# Nanobody mutations against a DUF3106 protein

The target is a DUF3106 domain-containing protein from Myxococcota.

Target sequence: MNGLMEATRQRLEHWETRLQRALTRSSPAAQARIQRELMELWDRKHALPELSEEQLRTLHTHLQREPSEWLRTPMASAA

Starting nanobody, numbered sequentially along the chain: QVQLQESGGGLVQPGGSLRLSCAASGTIFSLNIMGWYRQAPGKERELVASILSSGNPAYAESVEGRFTISRDNVKNTLYLQMNSLKPEDTAMYYCRDIYSASWGQGTQVTVSS

Here is the predicted structure of the unmutated complex.
């Protein structure tokens, strides 16, 4: 449990760092999507202590891919 | 009421330096991504630097190598050290939690010979 939780936290922080850089270098139009993805990752990071081992494994697997590939994201504010 | 207070702006010659400060309150500061934005006359606000709660910084290309963002989570204060200032850095500078809708008063930076 603690090993999987720590590995999952490290993957969340990895994506957080990559999205932060993308945010800071992006146009205003792209920033809204990236901010939503960062908020989703932040929420999941803070929920880690409450997840079951199965939930942790699922999240850890998702984090092998870019967040946009597995997060349910609404169309940008126009849709 | 705004919980963010920018300060440290002023008039400086090209090549000069300024250090901006942003006083923030509450535990929200220590948990969130903070950013410095700027708005030049006639332009939209742009994000120039951000910092994670961990202290990891990121910069827009136009300021990388010249600006340094940092945070003091004990004092709930965000800083922007600006070196090698250029006339194109002239703008009103704002600090903000990137998730917040609120803006501070801003602090004016003017780079002119």
């Amino acid at each position: 449990m603690n090993g999987l939780m720590e590995a999952t936290r490290q993957r969340l922080e990895h994506w957080e760092t990559r999205l932060q850089r993308a945010l800071t270098r992006s146009s205003p139009a792209a920033q809204a999507r990236i901010q939503r993805e960062l908020m989703e990752l932040w929420d999941r990071k803070h929920a880690l202590p409450e997840l079951s081992e199965e939930q942790l494994r699922t999240l850890h697997t998702h984090l092998q891919r870019e967040p946009s590939e597995w997060l349910r994201t609404p169309m940008a504010s126009a849709a | 009421q705004v919980q963010l207070q920018e300060s440290g702006g002023g008039l400086v010659q090209p090549g000069g330096s300024l250090r901006l400060s942003c006083a923030a309150s509450g535990t929200i500061f220590s948990l969130n991504i903070m950013g410095w934005y700027r708005q030049a006359p006639g332009k939209e606000r742009e994000l120039v630097a951000s910092i994670l709660s961990s202290g990891n910084p990121a910069y827009a290309e136009s300021v990388e190598g010249r600006f340094t963002i940092s945070r003091d989570n004990v004092k709930n204060t965000l800083y922007l050290q600006m070196n090698s200032l250029k006339p194109e850095d002239t703008a009103m500078y704002y600090c903000r939690d990137i998730y917040s809708a609120s803006w501070g008063q801003g602090t004016q930076v003017t780079v002119s010979s």

All structures and outcomes here are computed predictions, and none is a laboratory measurement.

## CDR1 and CDR3

Q: What do I33V in CDR1 and I98T in CDR3 do to the starting design?

A: Predicted binding is much weaker, so the start remains the baseline. There, Ile33 rests against target Leu38, and Ile98 makes a backbone hydrogen bond to target Gln35. The mutant cannot be placed reliably, perhaps because both mutations remove hydrophobic surface.

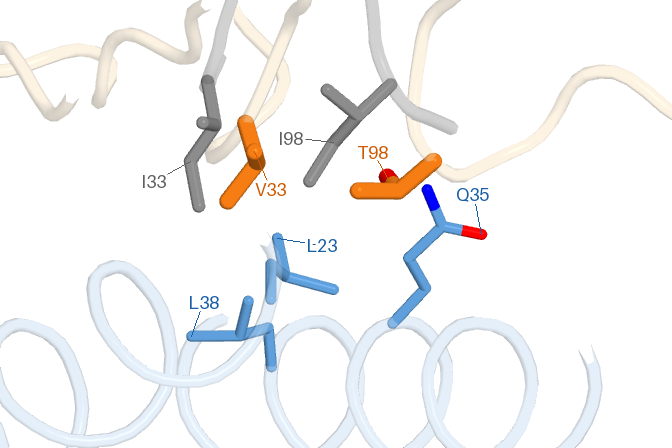
I33V and I98T near target Leu23, Gln35 and Leu38, with old side chains gray, new ones orange and target residues blue. Throughout, dashed lines are the polar contacts of just the one model drawn; some don't hold up in repeat predictions, and the text doesn't count them.

## CDR2 and its neighbouring loops

Q: How do S50T and Y59L, both in CDR2, fare?

A: The mutant comes out ahead in the prediction and becomes the baseline. Thr50 keeps serine's side-chain hydrogen bonds to target Gln20 and Thr24, loses a backbone bond to Gln20, and adds packing against Thr24, plausibly through its extra methyl group. Leu59 only grazes the target, without Tyr59's backbone bond to target Arg25. Neither mutation can be credited alone.

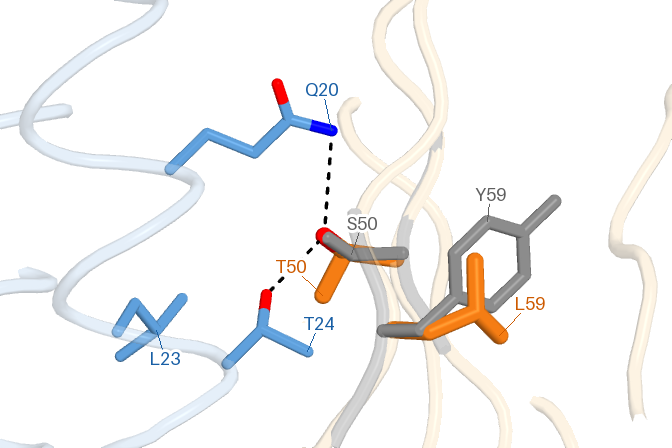
S50T and Y59L beside target Gln20, Leu23 and Thr24.

Q: What follows from N56R and L59G in the same loop?

A: The pair is predicted to be very damaging and is dropped. Asn56 hydrogen-bonds to target Gln20 in the baseline, while the mutant has no dependable placement. Arginine may be too long for that spot, and glycine may loosen the backbone.

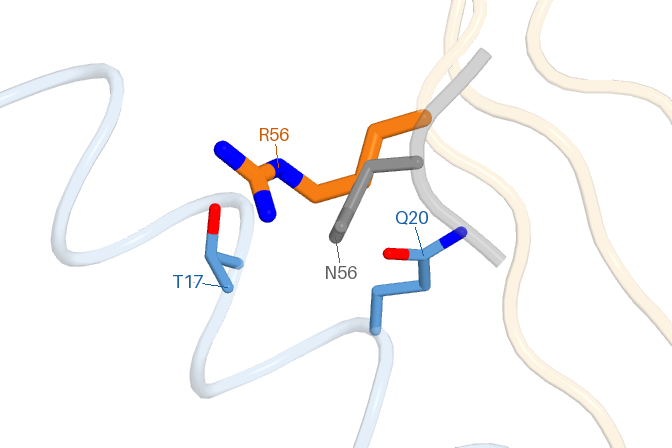
N56R with target Thr17 and Gln20.

Q: What about L59I in CDR2 with I98T in CDR3?

A: The modelled interaction gets much weaker, and the baseline stands. Ile59 gains a backbone bond to target Arg25, but Thr98 loses the one to target Gln35. Binder Thr50 also lets go of target Thr24, and binder Leu52 of target Glu16. New contacts from binder Tyr37 and Tyr99 apparently fail to compensate.

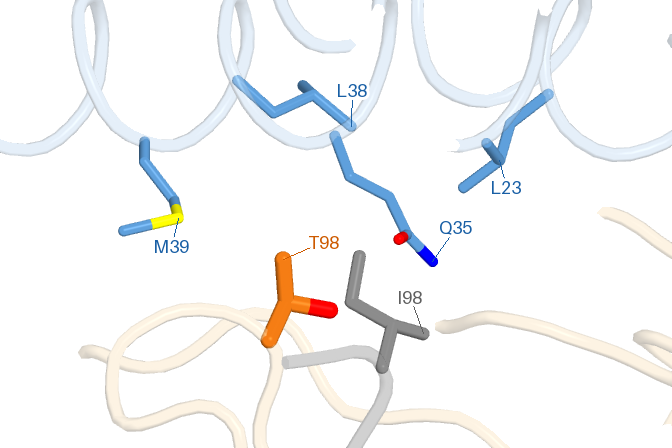
I98T among target Leu23, Gln35, Leu38 and Met39.

Q: How does the design respond to N32H in CDR1 and A58I in CDR2?

A: It falls far behind in the prediction, so neither is kept. Baseline Asn32 has no steady partner, whereas Ala58 lies against target Gln20 and Thr24. Isoleucine may crowd that helix, though the mutant's position is too uncertain to tell.

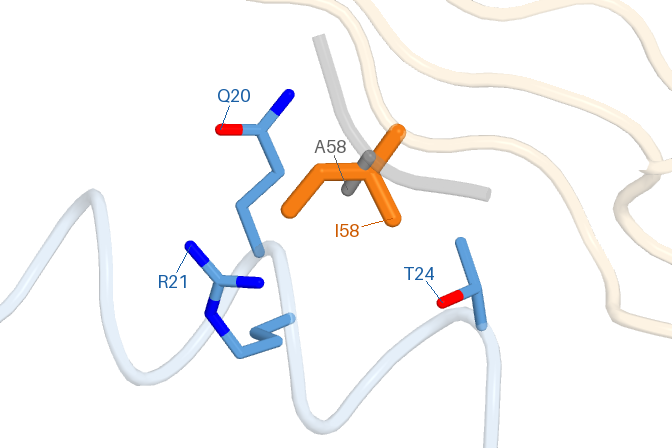
A58I with target Gln20, Arg21 and Thr24.

Q: What happens with P57M in CDR2 and I98H in CDR3?

A: They are predicted to diminish binding sharply and are discarded. Pro57 only brushes target Gln20, and Ile98 makes the backbone bond to target Gln35. No clear binding arrangement emerges afterwards; losing proline's rigidity or isoleucine's nonpolar shape could be responsible.

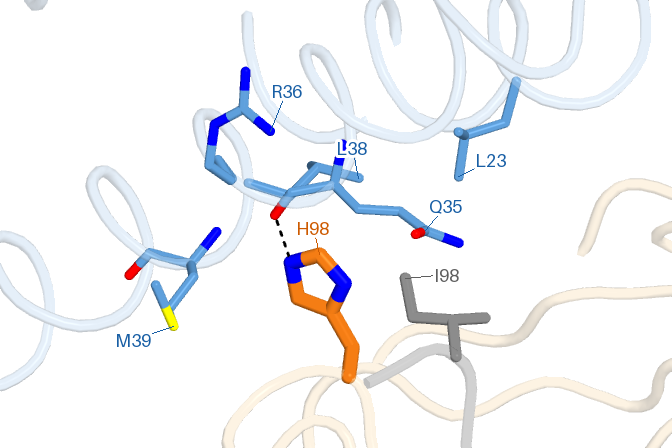
I98H amid target Leu23, Gln35, Leu38 and Met39.

Q: Where do I51Y and L52H in CDR2 take the design?

A: Predicted binding is stronger, and both join the baseline. Leu52 lay against target Glu16 and Gln20; His52 meets target Glu16 and Thr17 and hydrogen-bonds to Glu16, suggesting that a polar ring suits this acidic spot. Position 51 hardly reaches the target with either side chain.

Elsewhere, binder Asn32 gains contacts with target Trp42 and Lys45, while binder Leu31 loses its backbone bond to Trp42. The benefit may stem from either mutation or this wider adjustment.

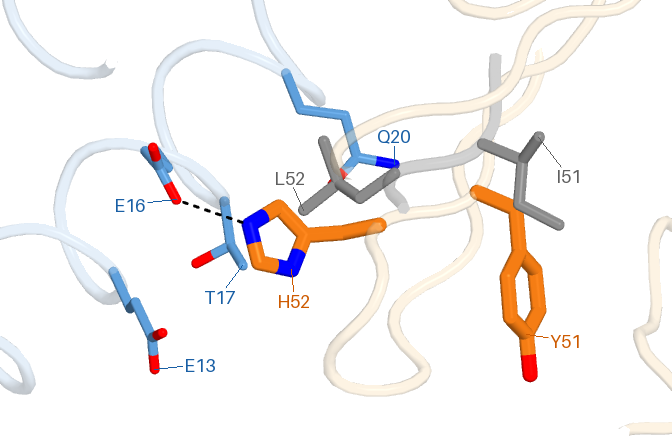
I51Y and L52H with target Glu13, Glu16, Thr17 and Gln20.

## CDR2 along the target helix

Q: What is the effect of T50P with L59I?

A: The mutant comes out far behind in the prediction and is set aside. In the current baseline, Thr50 hydrogen-bonds to target Gln20 and Thr24, and Leu59 now makes a backbone bond to target Arg25. The mutant finds no convincing fit, possibly because proline lacks the hydroxyl and constrains the backbone.

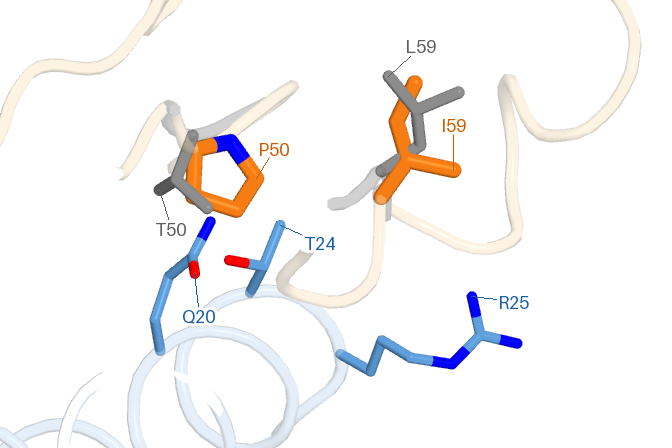
T50P and L59I laid onto the baseline pose, with target Gln20, Thr24 and Arg25.

Q: What if T50S and L59Y restore the starting residues?

A: Predicted binding is weaker, so Thr50 and Leu59 stay. Ser50 keeps the hydrogen bonds and adds a backbone bond to target Gln20, but no longer packs against target Thr24. Tyr59 loses the backbone bond to target Arg25. Since the Thr50 and Leu59 pair leads both with and without that bond, packing on Thr24 is the more consistent explanation.

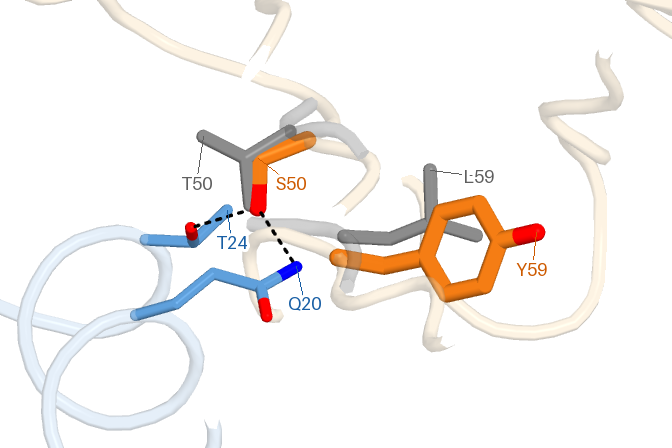
T50S and L59Y beside target Gln20 and Thr24.

Q: How do S54K and L59F compare with the baseline?

A: The modelled interaction becomes far weaker, and neither carries forward. Ser54 scarcely meets the target, whereas Lys54 forms a salt bridge with target Glu13. Position 59's backbone bond moves from target Arg25 to Thr24. Binder Thr50 loses its bond to Thr24, and binder Asn32 its hold on target Trp42 and Lys45, which may outweigh the new charge pair.

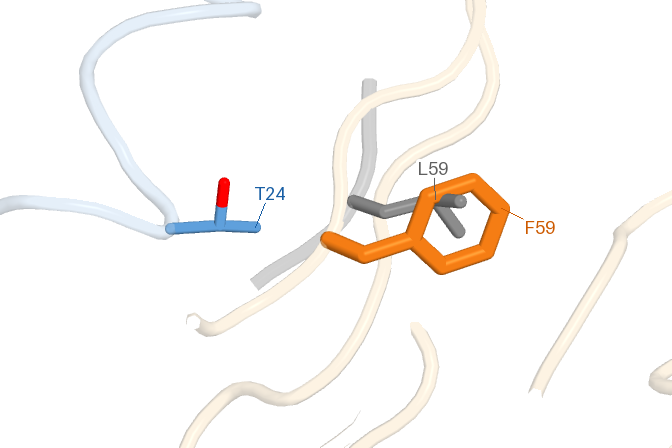
L59F next to target Thr24.

Q: What do two tryptophans, N56W and L59W, bring?

A: They are predicted to be severely damaging, leaving the baseline unchanged. Asn56 sits against target Thr17 with a backbone bond to Gln20, and Leu59 bonds to target Arg25. The large rings may prevent this close approach, but the mutant's geometry is unresolved.

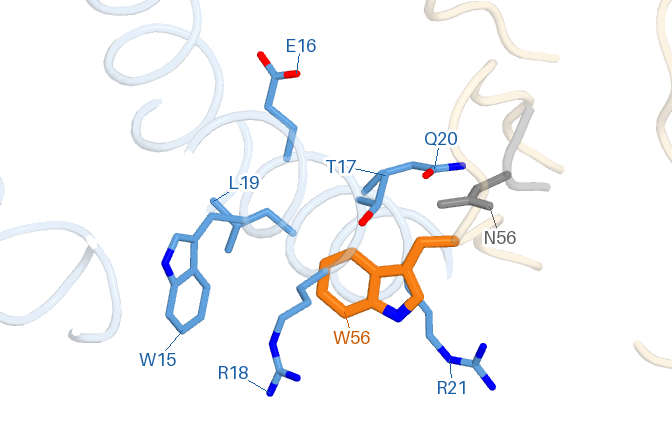
N56W overlaid on the baseline pose, along target Trp15 to Arg21.

Q: And two threonines, H52T and N56T?

A: Predicted binding drops steeply, and the baseline holds. His52 and Asn56 together cover target Glu16, Thr17 and Gln20. The mutant yields no trustworthy complex; short, branched threonines may be unable to reach the same partners.

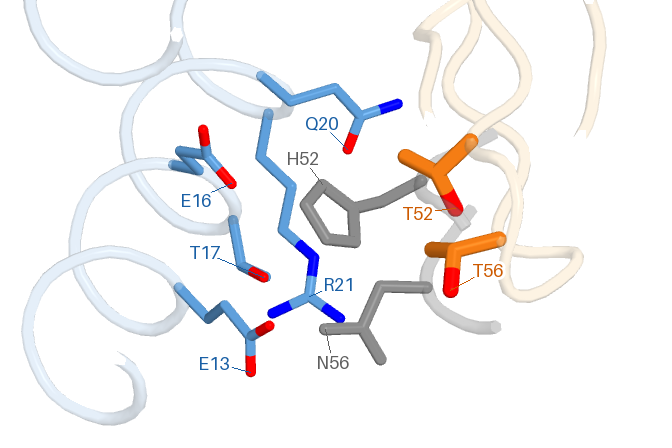
H52T and N56T facing target Glu16, Thr17 and Gln20.

## The polar and hydrophobic patches

Q: What comes of H52L in CDR2 with Y99R in CDR3?

A: This mutant trails far behind in the prediction and is not kept. Leu52 still touches target Glu16 but cannot replace histidine's hydrogen bond. Tyr99 covered target Leu38, Met39 and Trp42; Arg99 retains only Met39, adding a bond to its backbone and a salt bridge with target Asp43. Lost hydrophobic coverage may contribute, as may the loss of binder Thr50's bond to target Thr24.

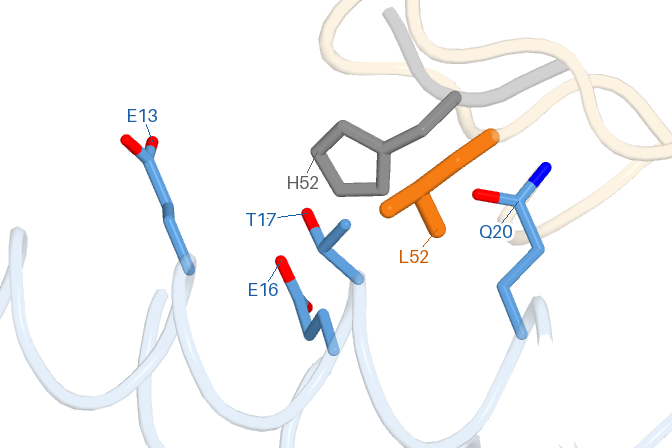
H52L with target Glu13, Glu16, Thr17 and Gln20.

Q: How do A58Y in CDR2 and Y99M in CDR3 perform?

A: They are predicted to diminish binding greatly, so the baseline remains. Ala58 nestles against target Thr24, where tyrosine may not fit, and methionine may cover the hydrophobic patch less well than Tyr99. The new contacts cannot be assigned with confidence.

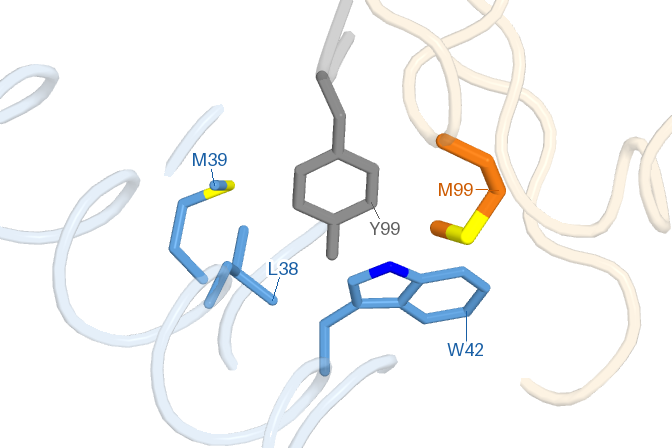
Y99M superimposed on the baseline pose, with target Leu38, Met39 and Trp42.

Q: What results from I33Y in CDR1 and A58T in CDR2?

A: Modelled binding is much weaker, and both are dropped. Ile33 spans target Gln20 and Leu38, while Ala58 touches target Thr24. Both replacements are larger, so crowding could explain the lack of a settled pose.

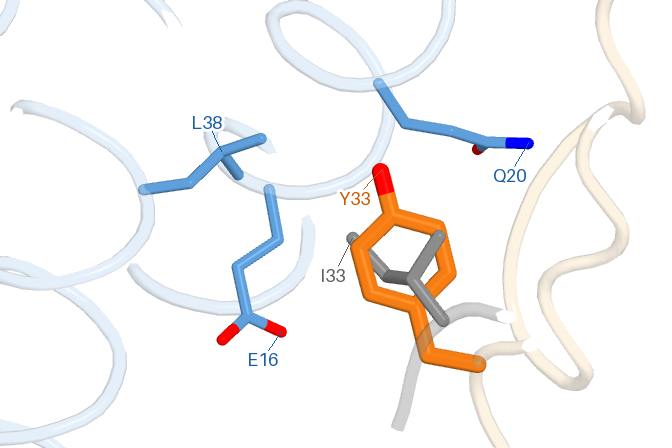
I33Y placed on the baseline pose, near target Glu16, Gln20 and Leu38.

Q: What does swapping two CDR2 residues, T50L and L59T, do?

A: The swap is predicted to be highly damaging and is not adopted. Leu50 has no hydroxyl to offer target Gln20 and Thr24, a likely cost. With no reliable placement, the fate of position 59's bond to target Arg25 is unknown.

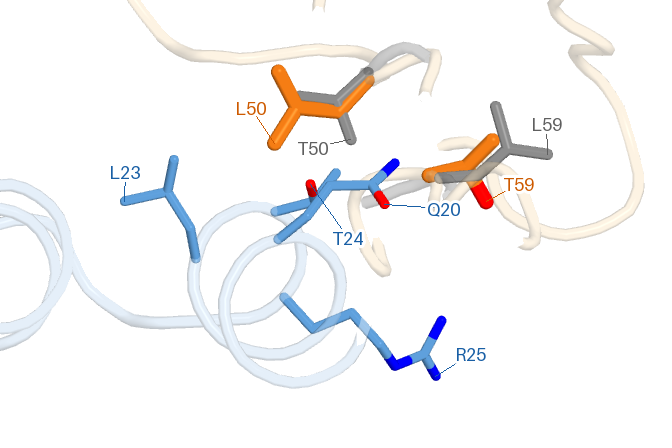
T50L and L59T laid onto the baseline pose, with target Gln20, Leu23, Thr24 and Arg25.

Q: How does CDR3 respond to I98A and Y99F?

A: Predicted binding is far weaker, and the baseline stays. Alanine could in principle keep Ile98's backbone bond to target Gln35, and phenylalanine retains the ring that Tyr99 brings to the hydrophobic patch. Yet no credible complex emerges, suggesting that isoleucine's bulk or tyrosine's hydroxyl matters in ways the contacts do not explain.

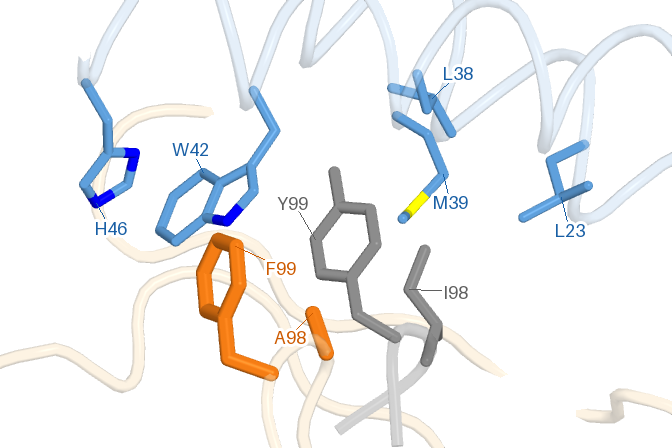
I98A and Y99F overlaid on the baseline pose, with target Leu23, Leu38, Met39 and Trp42.

## The whole interface

The best design carries S50T, I51Y, L52H and Y59L. It comes out far ahead of the start in the prediction, with moderate confidence in its modelled interface.

Final sequence: QVQLQESGGGLVQPGGSLRLSCAASGTIFSLNIMGWYRQAPGKERELVATYHSSGNPALAESVEGRFTISRDNVKNTLYLQMNSLKPEDTAMYYCRDIYSASWGQGTQVTVSS

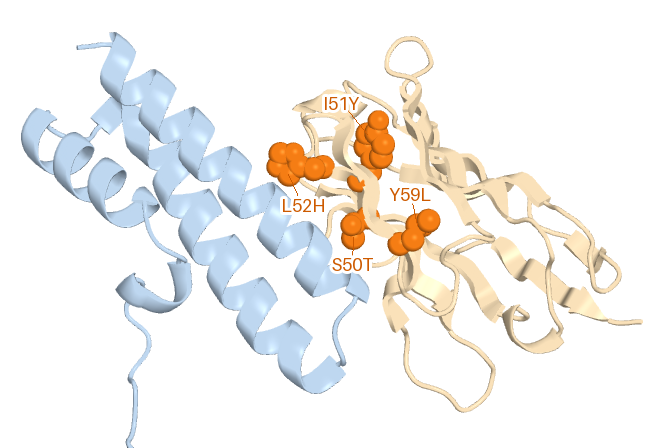
The final complex, with the target pale blue, the binder pale orange and mutated side chains as orange spheres.

Along the target helix from Glu16 to Thr24, the predictions favor hydrogen-bonding binder residues that also pack closely: Thr50, His52 and Asn56, with a small Ala58 nearby. Target Arg25 takes a backbone bond from binder Leu59 and salt bridges from framework Glu61 and Glu64, while framework Leu47 covers target Leu23 and Thr24. These framework positions are untested.

Around target Gln35, Leu38, Met39 and Trp42, the predictions favor keeping the binder's nonpolar Ile33 and Ile98 and aromatic Tyr99, with polar Asn32 reaching target Lys45.

They disfavor added bulk at binder positions 56 and 58, replacing Ile98 or Tyr99, and new salt bridges gained at the expense of existing contacts, especially binder Thr50's bond to target Thr24. Because every mutant carries two mutations, these preferences for single positions remain inferences.